The target is a STAS domain-containing protein from Candidatus Falkowbacteria.

Target sequence: MIKLSRKEIDMHSIPMEERGDIVILRLDGPLDPAHANALQHYLAILLTAGWKKVIIDMNEVSAILSYGCGTLTHLIKEAKQNGMQMKFFGFQPEPKAVLERNNIDKILPCYATEEEAIASFSS

Starting nanobody, numbered sequentially along the chain: QVQLQESGGGLVQAGGSLRLSCAASGRTDSIDLMGWFRQAPGKEREFVAAILWSGGFTYDADSVKGRFAISRDNAKNTVYLQMNSLKPEDTAVYYCAAKSFGGSGSLKVKFKYWGQGTQVTVSS

Here is the predicted structure of the unmutated complex.
Amino acid sequence: MIKLSRKEIDMHSIPMEERGDIVILRLDGPLDPAHANALQHYLAILLTAGWKKVIIDMNEVSAILSYGCGTLTHLIKEAKQNGMQMKFFGFQPEPKAVLERNNIDKILPCYATEEEAIASFSS
Amino acid sequence: QVQLQESGGGLVQAGGSLRLSCAASGRTDSIDLMGWFRQAPGKEREFVAAILWSGGFTYDADSVKGRFAISRDNAKNTVYLQMNSLKPEDTAVYYCAAKSFGGSGSLKVKFKYWGQGTQVTVSS
């Protein structure tokens, strides 16, 4: 029986920062299936803990794969259904083009900067 | 199926420490996430801490942050809750819970497996 090492599993740690009632998750690297799964689990824990305002930092995301697009679409829908506001900032040009080609840019609250994403909760 | 067995509860004076254990058995290869919840008399059950089964990410509720720490022993399929600087407000029945990878990516975590609970009583 082959077991995955802790290092292989830990490759998709997601740094998290709390800013008042907002939590920021800082993704790093391509949004492949393992990375998308990790994001899903972090969001599930945060929702369980009562967080309703989440910002995803995309500045260090170099690519979004097919699976990643589907996962983002699903997570945005699930967040809305559970009263969680899920916002994004800092898309690199290629990931942004992928979202546009898949028509998910229209349902995804995107901002240029972290400050703009944070400010958007204060309207 | 997964069975969860808690241990380590008891009576402790304020400022003291306890370590709760939760041993998982059965189809543990399907567990995604484990956590601790607590319920004081007359109150709703509240989230205390969670740990991803893989990856080691932990999250503690604000009410216990800095005082409690969740951890895991991979070899024993056991999750721990180290409780330090205990306060009378921490008095509750503590429950261990687990979630398996359920199908398609729901954010609403329904913890499917629960232990029977262990009483923690913190006297002043």

All structures and binding effects described here are predicted by computation, and none has been measured in the lab.

Step 1 makes K99V in the nanobody's CDR3, where the lysine has no lasting contact with the target. The variant ranks better and becomes the current lead. The valine makes no contact either, and binder S104 loses its backbone hydrogen bond to target H74. The contacts do not explain the gain, which may come from an effect on the loop's shape.

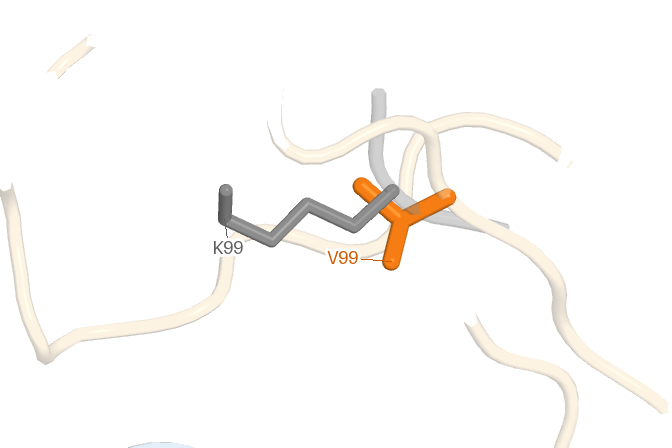
K99V, with the old side chain gray and the new one orange; target residues, blue in these close-ups, are too distant to appear. In every panel, a dashed line is a polar contact in that particular model; the text follows the consensus of the predictions, so the two can differ.

Step 2, F111L, shrinks a CDR3 residue that only grazes target T48. It ranks worse and is dropped. The leucine does not reach the target, and although other contacts form, binder F101, L107 and V109 lose theirs with target H41, Q40 and A44, respectively. The phenylalanine may help support the loop.

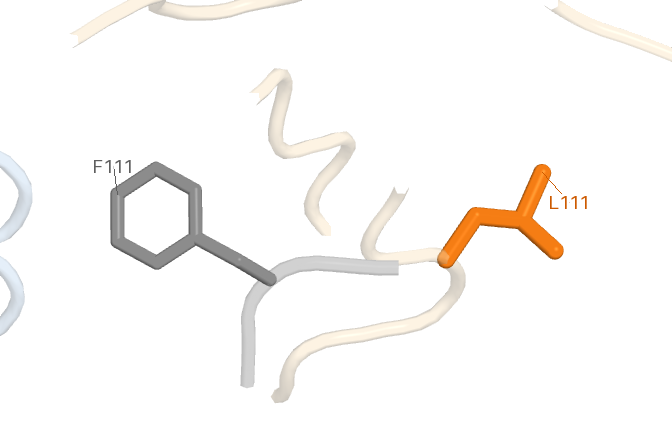
F111L, with the old binder overlaid on the new pose and no target residue near enough to draw.

In step 3, F101Y adds a hydroxyl to a CDR3 ring resting against target H41 and A44. This ranks below the current lead, so F101 stays. The tyrosine keeps both partners, and binder D32 now meets H41. The hydroxyl finds no hydrogen bond on the target, which could be a cost.

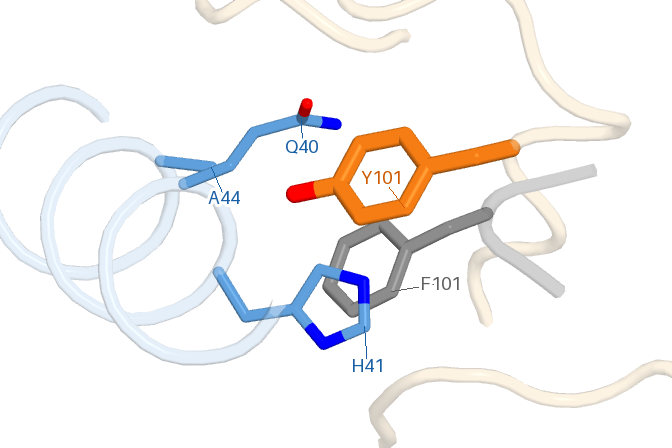
F101Y beside target Q40, H41 and A44.

Step 4 is L52Y/Y59R, in CDR2. L52 lies against target H41, Y42 and I45, while Y59 covers target M16, I45, L46, A49 and W51 and hydrogen-bonds to E18 and W51. The pair ranks worse and is discarded. The binder settles differently, with Y52 trading H41 for M16 and R59 retaining only A49 and W51. Arginine probably suits this hydrophobic patch poorly, though the mutations are not tested separately.

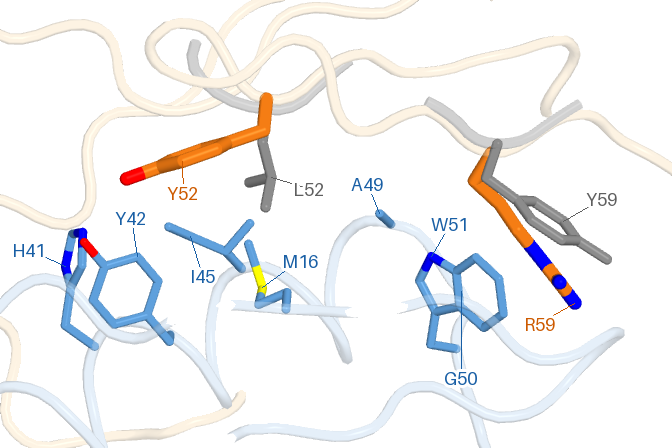
L52Y/Y59R near target M16, H41, Y42, I45, A49 and W51, with the old binder overlaid on the new pose.

Step 5 tries D32W at a CDR1 position with no regular target partner. The design ranks far worse and is set aside. No reliable binding arrangement is predicted, perhaps because the bulky indole crowds the interface edge or disturbs CDR1.

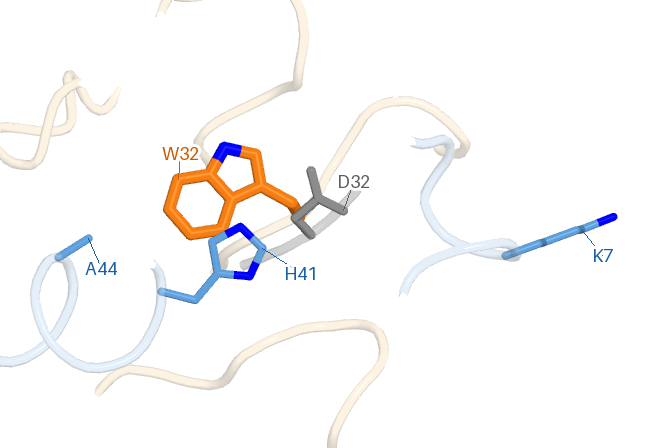
D32W with target K7, H41 and A44.

Step 6 combines G105S/V109L in CDR3, where the G105 backbone hydrogen-bonds to target H74 and V109 touches target A44. Ranking better, this becomes the current lead. In a somewhat altered pose, S105 keeps the backbone bond and also nestles against H74, while L109 stays on A44, joined by binder L107. The slightly larger side chains may fit the helical surface more snugly, but either could be responsible.

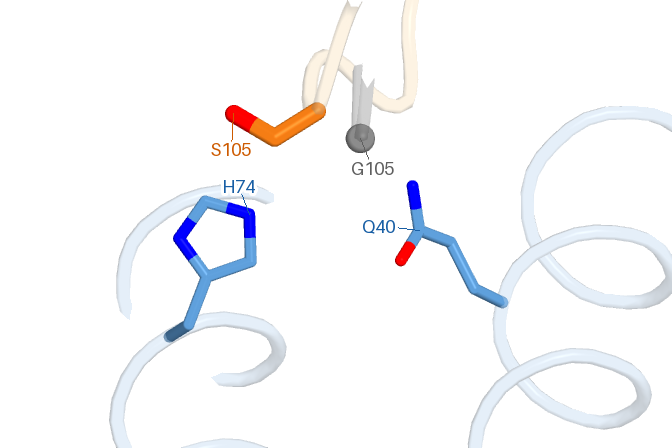
G105S next to target Q40 and H74.

Step 7 brings W53V/G55D in CDR2 and G102S in CDR3. Of the old residues, only G55 brushes the target, at R6, I9 and D10. The variant ranks better, and all three mutations are carried forward. D55 hydrogen-bonds to target Y42, V53 and S102 stay clear of the target, and binder L52 loses target I45. A carboxylate is a good acceptor for a tyrosine hydroxyl, so the new bond is a plausible cause, though it is not isolated.

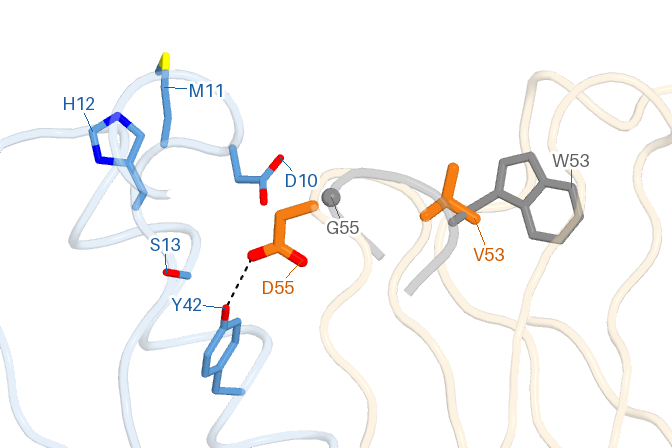
W53V/G55D with target D10, M11, H12, S13 and Y42.

Step 8, S100N, changes a CDR3 residue that does not engage the target. The ranking is essentially unchanged, and S100 is kept. Asparagine also makes no contact, so this polar swap seems to matter little.

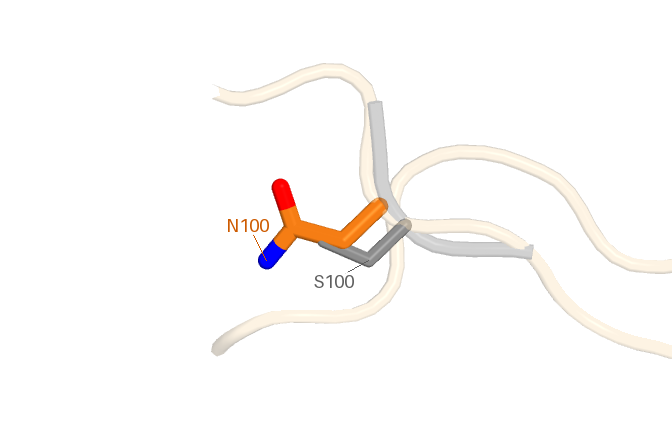
S100N, with no target residue in drawing range.

Step 9 pairs Y59F/S105D. Y59 spans the hydrophobic patch and bonds to target E18 and W51, and S105 sits against target H74. The result ranks far worse, leaving the current lead in place. As the binder moves, F59 gains target Y42 but loses A49, W51 and E18. D105 keeps H74 and adds a backbone bond to target Q40. The lost hydroxyl bonds, a charge close to target E78, or both could be to blame.

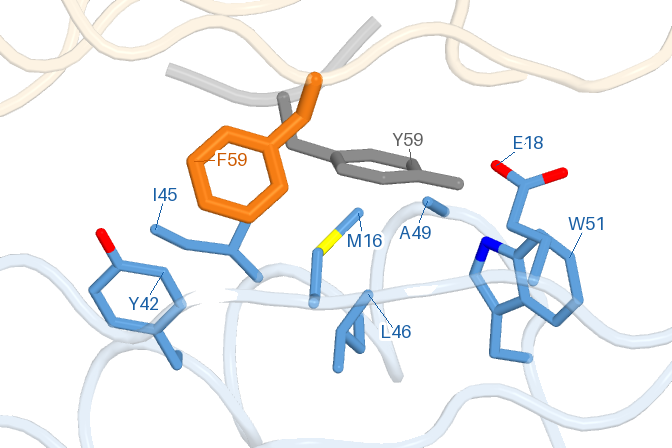
Y59F among target M16, E18, Y42, I45, L46, A49 and W51.

Step 10 tests L33Y/Y59L, replacing a CDR1 leucine that touches target I45 and the tyrosine that bonds to target E18 and W51. It ranks far below the current lead and is not kept. In an adjusted pose, Y33 holds I45 and bonds to the backbone of target H41. L59 keeps most hydrophobic contacts but loses E18 and W51. Leucine may fill the patch less well than a ring, or Y33 may push the binder out of place.

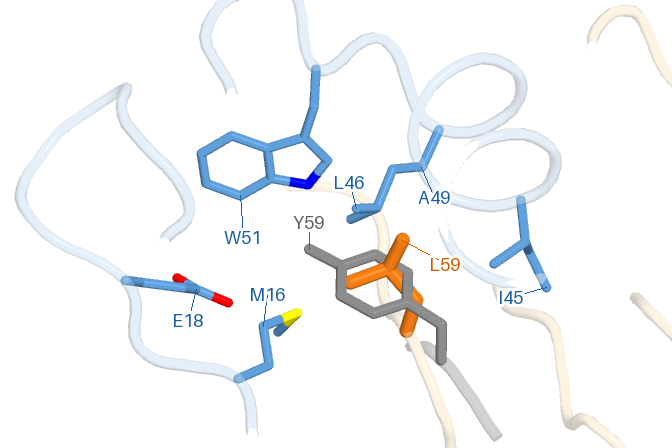
Y59L with target M16, E18, I45, L46, A49 and W51.

In step 11, F57Y/F101L alters a CDR2 ring lying on target M16, Y42 and I45 and the CDR3 ring on target H41. The ranking is worse, and both phenylalanines remain. The new residues keep the same partners, so the contacts offer no explanation.

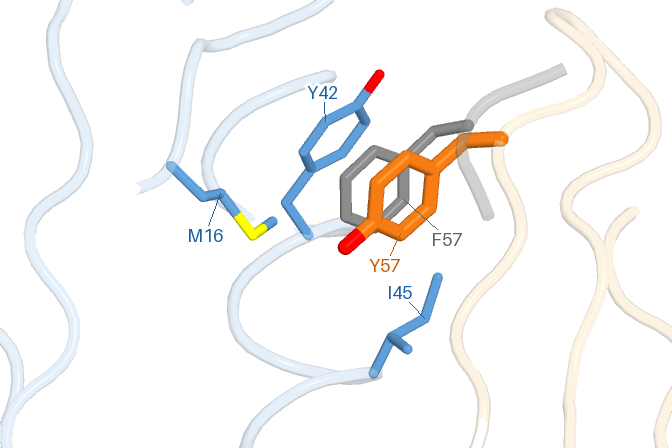
F57Y against target M16, Y42 and I45.

Step 12 is L107I. This CDR3 leucine tucks between target helices, touching Q40, L43, A44, L75, E78 and A79, with a backbone bond to E78. The variant ranks about level, so L107 stays. Isoleucine gives up Q40, L43 and L75 but reaches target L47, while binder S106 bonds to target E78 and binder K108 meets target N82. These gains may offset the losses.

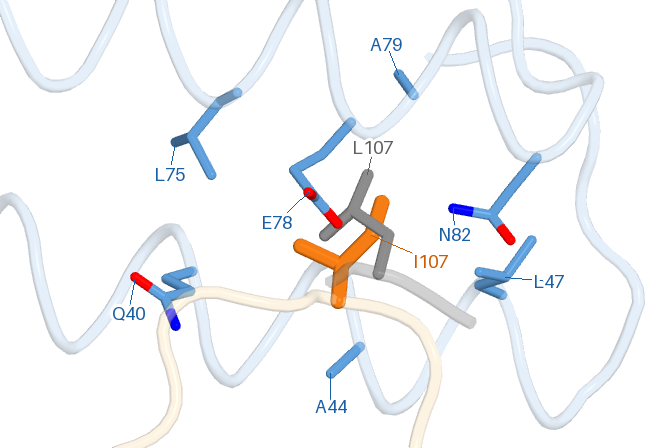
L107I amid target Q40, A44, L47, L75, E78, A79 and N82.

Step 13 makes L52Y/L107Y/F111L. L52 touches target H41 and Y42, L107 fills the groove between the helices, and F111 skims target T48. The combination ranks far worse and is abandoned. The prediction yields no dependable complex. Tyrosine may be too large for the groove, but the other two mutations also appear in earlier losing variants.

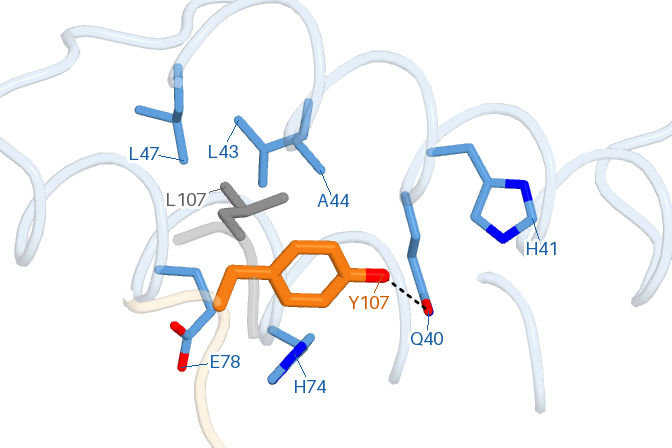
L107Y with target Q40, H41, L43, A44, L47, H74 and E78.

Step 14, G103R/K112Q, changes CDR3 residues that stay off the target. It ranks much like the current lead and is not adopted. Neither new side chain finds a partner, although binder L52 regains target I45. Both positions probably face solvent.

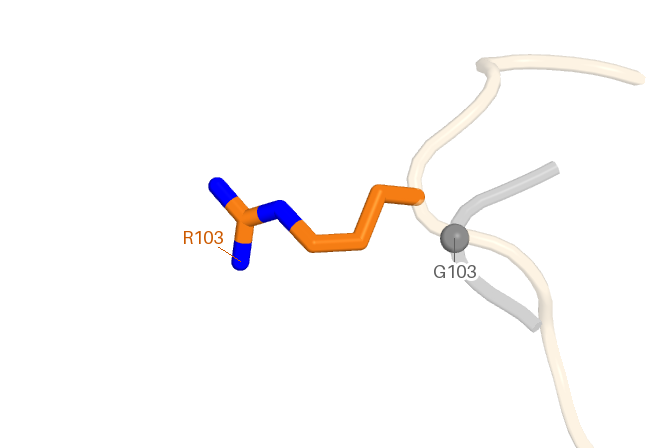
G103R, with no target residue close enough to show.

Step 15 introduces F57D/F111Y, where F57 covers target M16, Y42 and I45 and F111 lightly touches target T48. The design ranks far worse, and neither mutation is retained. It cannot be placed on the target with confidence. A carboxylate against methionine and isoleucine is a likely problem, though F111Y may contribute.

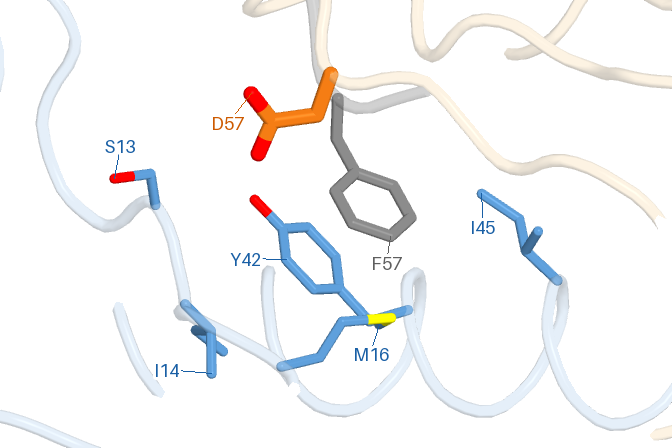
F57D near target S13, I14, M16, Y42 and I45, with the variant overlaid on the earlier design's pose.

Step 16 is F57H/Y59F/K108R. F57 and Y59 share the patch around target M16 and I45, and K108 in CDR3 grazes target L47 and N82. The ranking holds about steady, and the current lead stands. H57 touches only target Y42, now with a hydrogen bond, F59 again loses the bonds to target E18 and W51, and R108 bonds to N82. The new bonds may compensate. Either way, the Y59 hydroxyl is dispensable here, so its loss may not fully account for step 9.

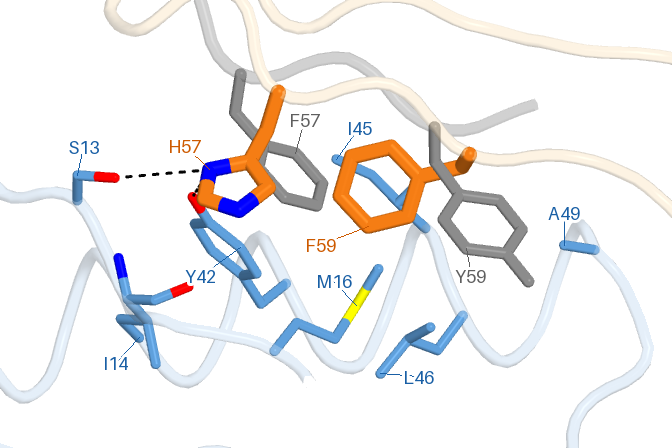
F57H/Y59F with target S13, I14, M16, Y42, I45, L46 and A49.

Step 17 applies L52S/F101G/S106H. L52 and F101 both contact target H41, L52 also meets Y42, and S106 in CDR3 brushes target Q40 and E78. The variant ranks roughly the same and is not taken up. S52 only skims H41, G101 makes no contact, and H106 grazes Q40. The binder adopts a different pose, so the tie says little about these positions in the current lead.

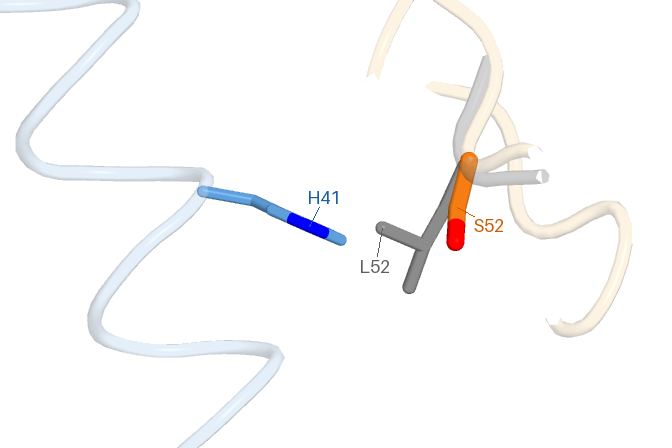
L52S beside target H41, with the old binder overlaid on the new pose.

The best design overall comes from step 7 and carries W53V/G55D/K99V/G102S/G105S/V109L. It ranks far better than the start, and its predicted interface is moderately confident.

Final sequence: QVQLQESGGGLVQAGGSLRLSCAASGRTDSIDLMGWFRQAPGKEREFVAAILVSDGFTYDADSVKGRFAISRDNAKNTVYLQMNSLKPEDTAVYYCAAVSFSGSSSLKLKFKYWGQGTQVTVSS

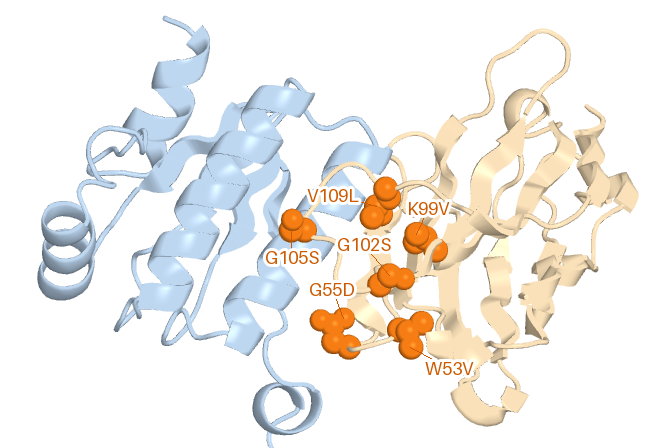
The final complex, with the target pale blue, the binder pale orange and the side chains that differ from the start as orange spheres.

The predictions favor a binder that covers the target helix from Q40 to A49 with mostly hydrophobic side chains. Binder L33 meets target I45, framework F37 and F47 meet target T48, and L52 and F101 meet target H41. Rings are favored at binder 57 and 59, over the patch around target M16 and I45. Y59 also bonds to target E18 and W51, and binder K65 forms a salt bridge with E18. At the rim, binder D55 offers an acceptor to target Y42.

In CDR3, the predictions favor leucine or isoleucine at 107, between the helices, along with serine at 105 against target H74 and leucine at 109 on target A44. V99 and F111 are preferred despite little or no direct contact, while 100, 103 and 112 tolerate the polar replacements tried.

The single mutations to avoid are D32W, F101Y and F111L. Charge at 57, 59 or 105, leucine at 59 and tyrosine at 33, 52 or 107 also look unfavorable, though each is seen only alongside other mutations.